Client: My target is dTTP/UTP pyrophosphatase from Gammaproteobacteria. The site is an exposed strand with its neighbouring helices and loops.

The target sequence: MNAPLILASTSPRRRTLLGQLGIDFTVADAGVDEFQLDGESPGDMTARLAREKAAAVYRRMGPHVRVLGGDTTVSIAEKALGKPRDHRDAVAMLEQLSGATHAVYSAVTLCDDRGCRSLISRTDVTFRELHADEIERYCLSGDPYDKAGGYGIQSGAAGFVTQIEGSYTGVIGLPLWQTHQLIFSLPARS

My starting minibinder, 65 residues long: MKLPIEVDENGDELTFPRENYDRYDKDPEFQKQFNAWLIRGAPGSPDRFRMRVEGDFVIFRRLDD

Predicted structure:
Amino acid sequence: MNAPLILASTSPRRRTLLGQLGIDFTVADAGVDEFQLDGESPGDMTARLAREKAAAVYRRMGPHVRVLGGDTTVSIAEKALGKPRDHRDAVAMLEQLSGATHAVYSAVTLCDDRGCRSLISRTDVTFRELHADEIERYCLSGDPYDKAGGYGIQSGAAGFVTQIEGSYTGVIGLPLWQTHQLIFSLPARS
Amino acid sequence: MKLPIEVDENGDELTFPRENYDRYDKDPEFQKQFNAWLIRGAPGSPDRFRMRVEGDFVIFRRLDD
């Protein structure tokens, strides 16, 4: 059917989600430094990093493969929130998200011998007001420190969320409708 | 914890007890059922949902646009 597919991510969440589409693939580490550029919006950063991850693996493994890259960014007040550096940073992030609606951008890029094509999702996530004790307890759990924005929607922070509008799988780490469109519905570039 | 999840007759709305929501990563059977529902729309339709908490329940509704 098509060239072999490689997921340019070591994220277990992305691997699990991609597997749910019933697609055979292998995994490769992208090895890309994840920095926000001066003046770059969170959405633009997300799209750029997804493209860079796919392109890096494609340069290494192509031209006879397809490479899917992804990136996910939590944004509030037009600022990207990265992974917390330590406990104090995690608490500060959760305090910012408390009682507010924030955006989660999740982008995917497919690279092959005809170029790279990208799609992005934006999801609005609303937290209830969070009590200081529950923020502290969550941040001591260890859950925040490998996740943008300091929380995982499918873990101990699930109960913080009161509303979502957008792509739930995008918030987890791989927007499956966009991924499906890239892999199956969008034609190879003519 | 078999089947705390209820799906409406059209498959558009999924409901489960609020207390199960924060156990997602600790309950593989719940994960399997919920993810299966999420994905059923992905191959041919937008992956857009509205989720809200109403009383003792979490409600996901698939959006058609």

How do they fit together?

Consultant: All structures here are predicted, and effects on binding are computed from them, not measured. The binder's second strand pairs with the target through backbone hydrogen bonds to target T162, I164 and G166. Binder F34, L38 and F60 gather around target Y168.

Client: The first candidate makes the binder edits R18Y and D47G. What happens?

Consultant: R18, in the first helix, sits near the like-charged target R128. Loop residue D47 hydrogen-bonds to target S167 and T169 and rests against W177. The pair is predicted to improve binding greatly and becomes the template, the design that further edits build on. The pose shifts: Y18 grazes target G159, and the G47 backbone hydrogen-bonds to target Q178. Relieved repulsion, a more flexible loop or both could be responsible.

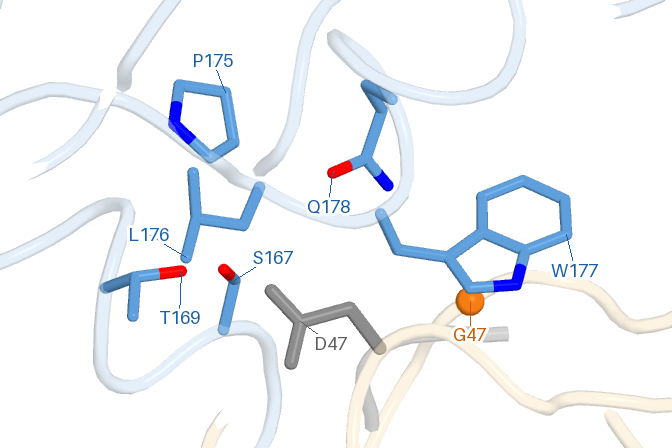
D47G near target S167, T169, W177 and Q178, with the old side chain gray, the new residue orange and target residues blue. The close-ups each come from a single predicted structure, whose polar contacts are dashed; the text counts only contacts that most of the models share.

Client: What about G47D with M51A?

Consultant: G47 has that bond to target Q178. M51, in the pairing strand, contacts target V161 and I164 and shares a backbone hydrogen bond with the latter. The modelled interface deteriorates sharply, leaving no reliable pose. Alanine may remove hydrophobic support, or aspartate may constrain the loop, but their effects cannot be separated.

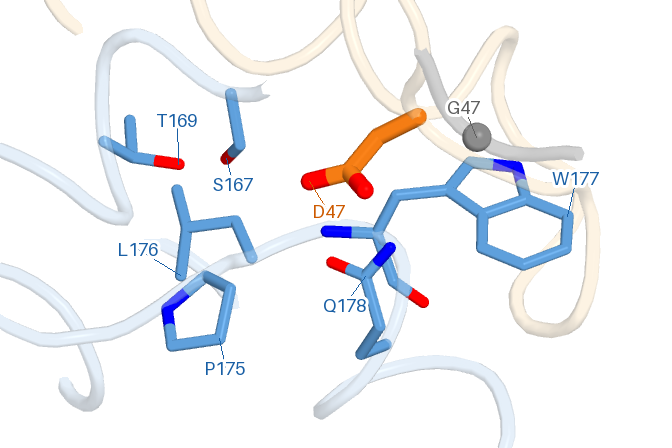
G47D laid onto the earlier pose, near target S167, T169, W177 and Q178.

Client: And D22L with A42T?

Consultant: D22, in the first helix, only brushes target Q154, S155 and A158, while A42, in the second, has no stable contact. These edits are expected to enhance affinity, and both enter the template. L22 settles against target A158, and T42 lightly touches target W177. Leucine plausibly suits alanine's methyl group better than a carboxylate does, though either edit could contribute.

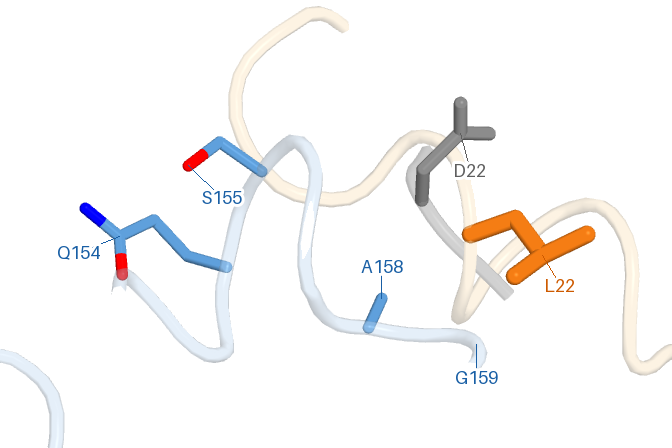
D22L beside target Q154, S155, A158 and G159.

Client: How do L22Y, T42F and F60I fare together?

Consultant: L22 lies against target A158, T42 skims target W177, and F60, in the third strand, meets target Y168. The combination is predicted to impair binding severely, and the binder cannot be placed with confidence. The added rings may be too bulky, or the lost ring may weaken packing around target Y168.

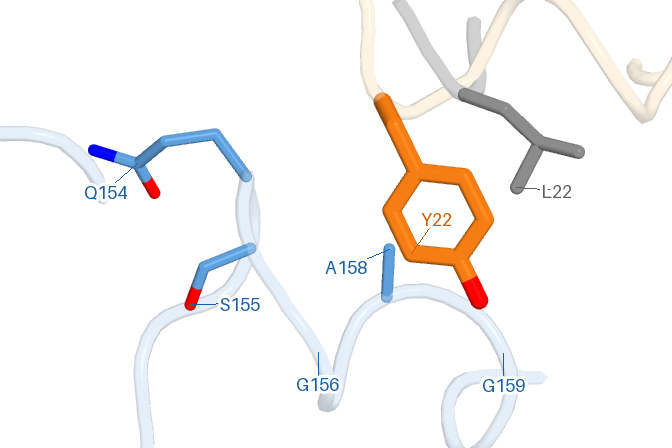
L22Y with target Q154, S155, G156, A158 and G159.

Client: What do Y21W, G44A and P46K do?

Consultant: Y21, in the first helix, contacts target A158 and Y168 and hydrogen-bonds to the A158 backbone. G44, in the second helix, has no lasting contact, and loop residue P46 grazes target W177 and Q178. The modelled interface improves, making this the template. W21 keeps tyrosine's interactions and also reaches target I153, V161 and I164. The larger indole seems to fill this hydrophobic patch while still donating a hydrogen bond. A44 gains no contact, but K46 lies on target W177 and bonds through its backbone to Q178, so the credit may be shared.

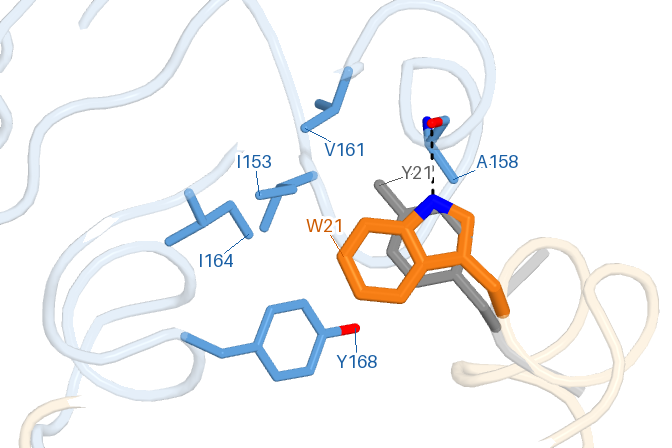
Y21W among target I153, A158, V161, I164 and Y168.

Client: What about P43L alone?

Consultant: P43, in the second helix, only just reaches target W177. The edit is expected to enhance affinity and joins the template. L43 rests against target H180, while binder L38 and I39 pick up target Y168 and Q20, respectively. Binder Y24 gains a hydrogen bond to target Q154, although it and W21 give up some packing. Leucine probably offers longer nonpolar reach and a more regular helix than proline.

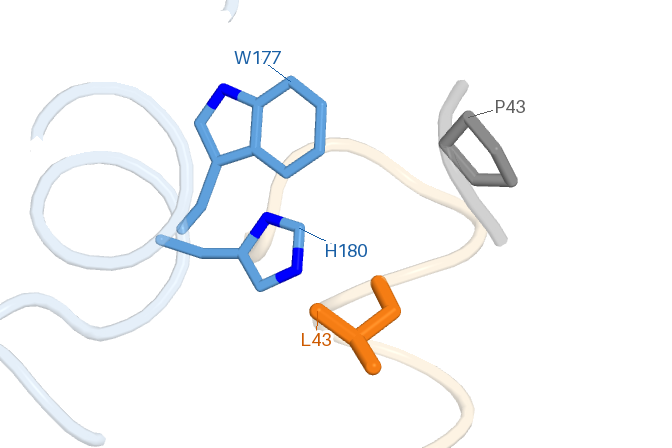
P43L near target W177 and H180, with the old binder laid onto the new pose.

Client: And D25Y?

Consultant: D25, in the loop after the first helix, sits against target S155. Replacing it is predicted to impair binding greatly. Y25 touches target Q154 as well as S155, but binder W21 loses target I164, L22 loses target A158, and Y24 loses its hydrogen bond to target Q154. The ring appears to make its contacts at its neighbours' expense.

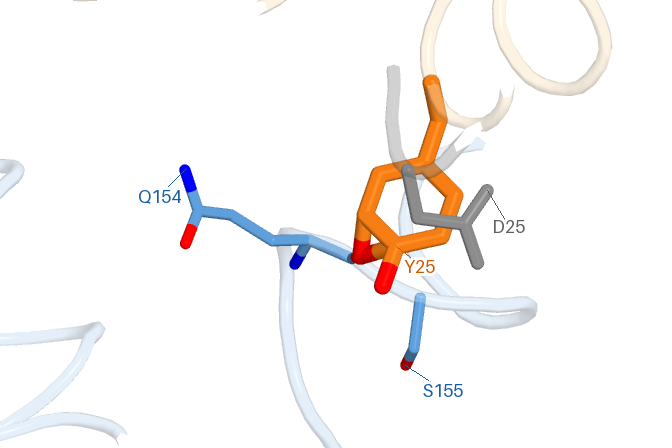
D25Y beside target Q154 and S155.

Client: Suppose D25Y comes with Y24A and F49L?

Consultant: In the template, Y24 hydrogen-bonds to target Q154, D25 touches target S155, and strand residue F49 pairs with the backbone of target G166. Predicted binding is essentially unchanged, so the template stays. A24 has no steady contact, Y25 spreads over target Q154, S155 and G156, and L49 keeps the pairing while reaching target Y168. Binder W21 and L22 suffer the same losses as before, so the companion edits apparently compensate in another way.

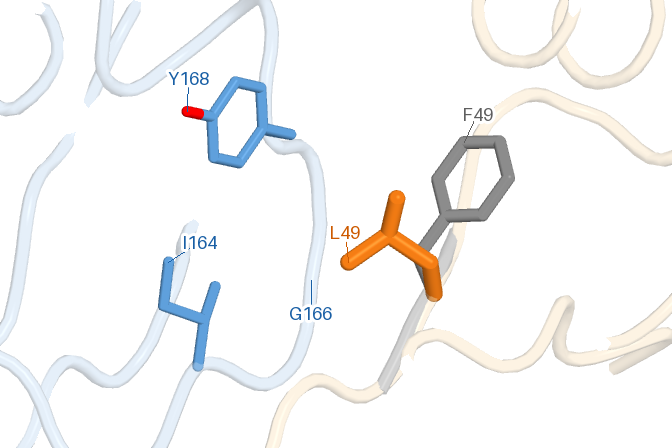
F49L near target I164, G166 and Y168.

Client: How about D12S, D25Y and R52T?

Consultant: Loop residue D12 has no stable contact, D25 meets target S155, and strand residue R52 brushes target T162 and Q163. The modelled interface deteriorates markedly. S12 and T52 engage the target no more than their predecessors, while Y25 lies on target Q154 and S155. Binder W21 loses target I164, and binder R48 loses target G166. The result resembles D25Y alone, suggesting that neither companion offsets it.

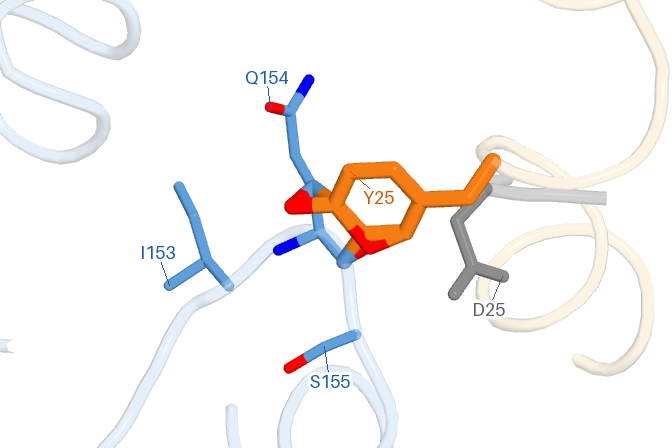
D25Y with target I153, Q154 and S155.

Client: What does F34W do?

Consultant: F34, in the second helix, leans on target Y168. Tryptophan here is expected to reduce affinity. W34 touches the same residue, so the contacts do not explain the decline. The larger ring may simply fit less well.

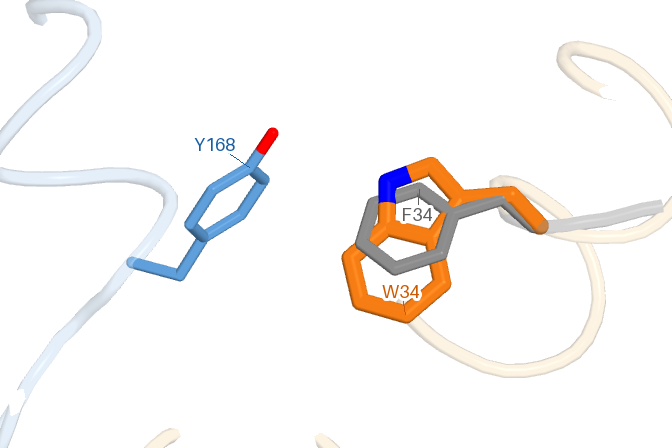
F34W beside target Y168.

Client: And D25Y, I39V and F49L together?

Consultant: D25 contacts target S155, I39 in the second helix contacts target Q20, and F49 pairs with target G166. This candidate is predicted to impair binding. V39 retains its partner, L49 adds target Y168, and Y25 touches target Q154, S155 and A158, hydrogen-bonding to the S155 backbone. Binder W21, L22 and Y24 lose the same interactions as with D25Y alone, which probably outweighs those gains.

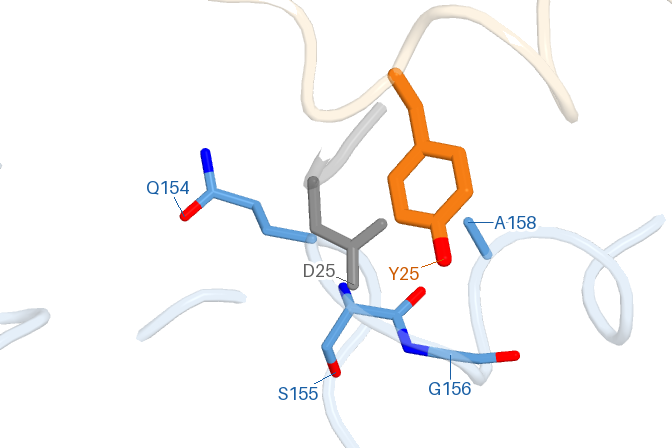
D25Y near target Q154, S155, G156 and A158, with the old binder laid onto the new pose.

Client: What about R52T by itself?

Consultant: R52 makes only glancing contact with target T162 and Q163. Expected affinity stays about level, and the edit is not kept. T52 sits more firmly against target Q163, but this position seems to contribute little with either side chain.

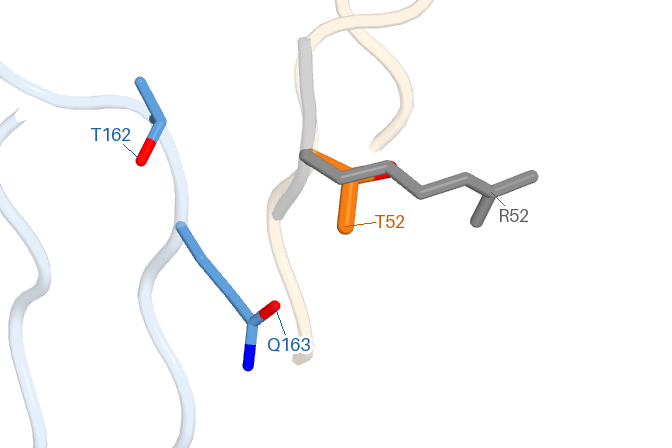
R52T beside target T162 and Q163.

Client: How does D25Y fare with K32R?

Consultant: D25 rests on target S155, while K32, in the second helix, has no regular partner on the target. The pair is expected to reduce affinity substantially. R32 finds no partner either. Y25 covers target Q154, S155 and A158, and binder W21, L22 and Y24 again lose interactions, pointing to the tyrosine as the likely cause.

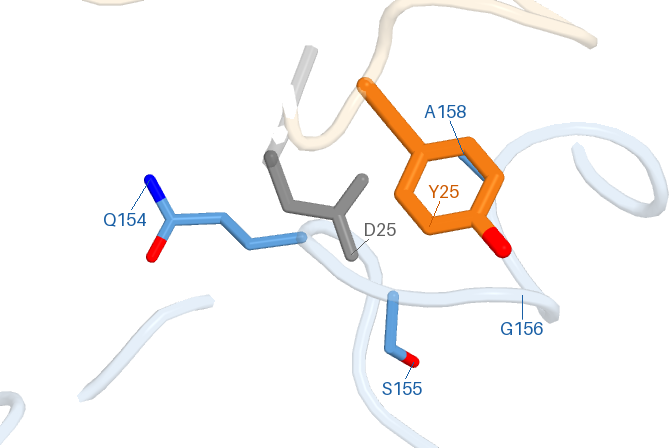
D25Y with target Q154, S155, G156 and A158.

Client: And with F49L and R52T instead?

Consultant: Before those edits and D25Y, D25 touches target S155, F49 bonds to target G166, and R52 skims target T162 and Q163. With them, the modelled interface deteriorates. Y25 adds target Q154, L49 adds target Y168, and T52 settles on target Q163. These additions apparently cannot repay the recurring losses at binder W21, L22 and Y24.

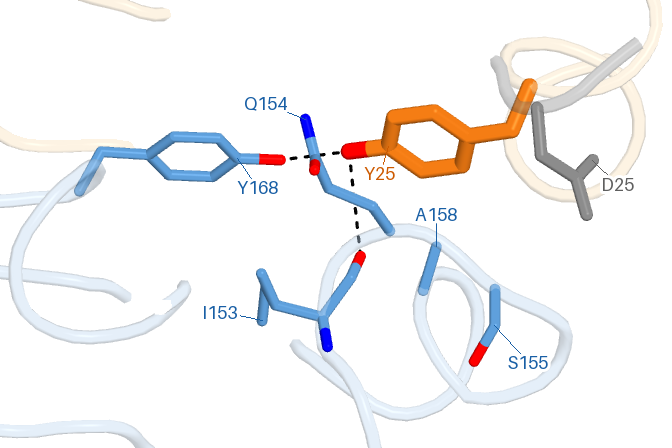
D25Y among target I153, Q154, S155, A158 and Y168.

Client: What happens with I5V?

Consultant: I5 lies in a loop near the binder's N terminus, without stable target contact. Predicted binding hardly moves, and the template is retained. V5 also stays off the target, so the missing carbon probably matters little.

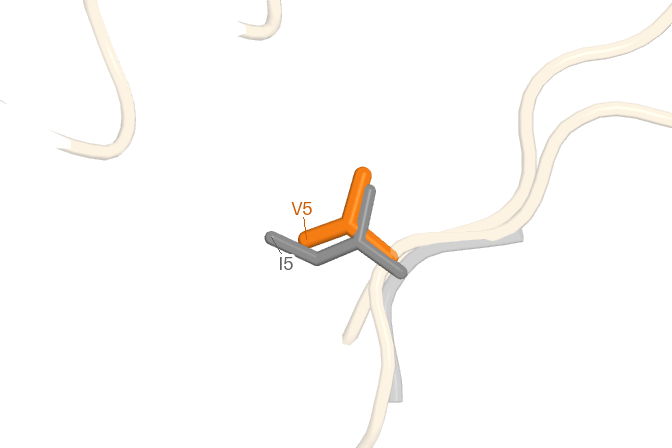
I5V, with no target residue close enough to be drawn.

Client: And M51W?

Consultant: M51 nestles against target V161, Q163 and I164, with a backbone hydrogen bond to I164. The edit is predicted to impair binding strongly. W51 keeps all this and adds target T162, but binder W21 loses target I164. The two indoles may compete for space that flexible methionine can share.

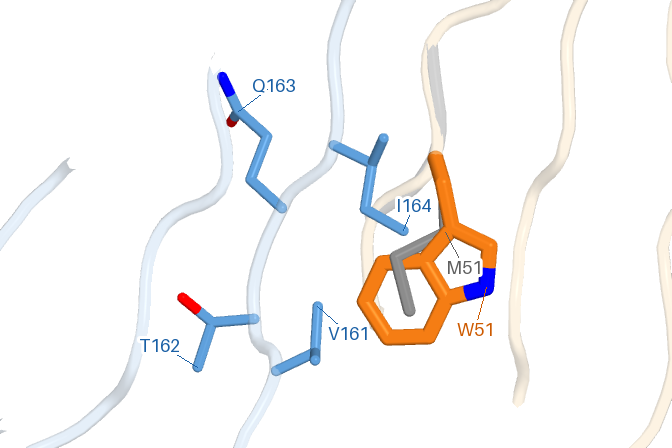
M51W along target V161, T162, Q163 and I164.

Client: What about just D25Y and F49L?

Consultant: D25 lies against target S155, and F49 pairs with target G166. These edits are expected to reduce affinity. Y25 bonds to the backbone of target S155 and touches G156 and A158, while L49 reaches target Y168. Binder W21 loses target I164 and Y168, and L22 loses target A158. The decline is milder than with D25Y alone, so F49L seems to soften it, perhaps through its added packing. Adding Y24A, as in the earlier candidate, closes the remaining gap, possibly by making room for Y25.

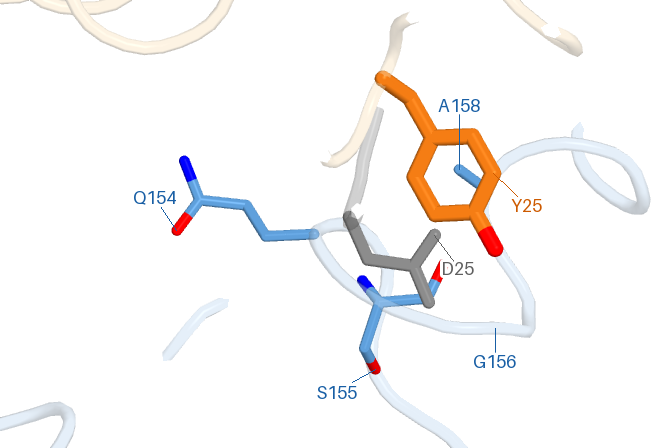
D25Y beside target Q154, S155, G156 and A158, with the old binder laid onto the new pose.

Client: Which design comes out best overall?

Consultant: It is the template carrying R18Y, Y21W, D22L, A42T, P43L, G44A, P46K and D47G. Its interface is modelled with confidence, and it is predicted to bind far better than the starting design.

Its sequence: MKLPIEVDENGDELTFPYENWLRYDKDPEFQKQFNAWLIRGTLASKGRFRMRVEGDFVIFRRLDD

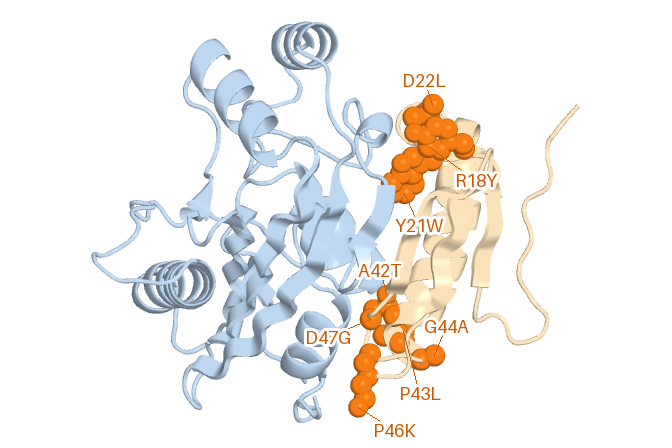
The final complex, with the target pale blue, the binder pale orange and side chains that differ from the start as orange spheres.

Client: So what does this target want from a binder?

Consultant: The predictions favor a strand whose backbone, at binder positions 49, 51 and 53, pairs with target G166, I164 and T162, while binder R48 and R50 form salt bridges to target E165. Beside it, they favor fitted hydrophobic packing: a large, hydrogen-bonding aromatic at 21, leucine at 22, flexible methionine at 51, and F34, L38 and F60 around target Y168. Leucine at 43 extends the interface to target H180. T42 and K46 on target W177, along with Y18 and G47, also belong to the favored design, though none is assessed alone.

They disfavor tryptophan at 34 or 51, and tyrosine in place of the small aspartate at 25, which at best breaks even with compensating edits. On this modelled surface, a larger side chain is worth judging by what its neighbours lose as well as by what it touches.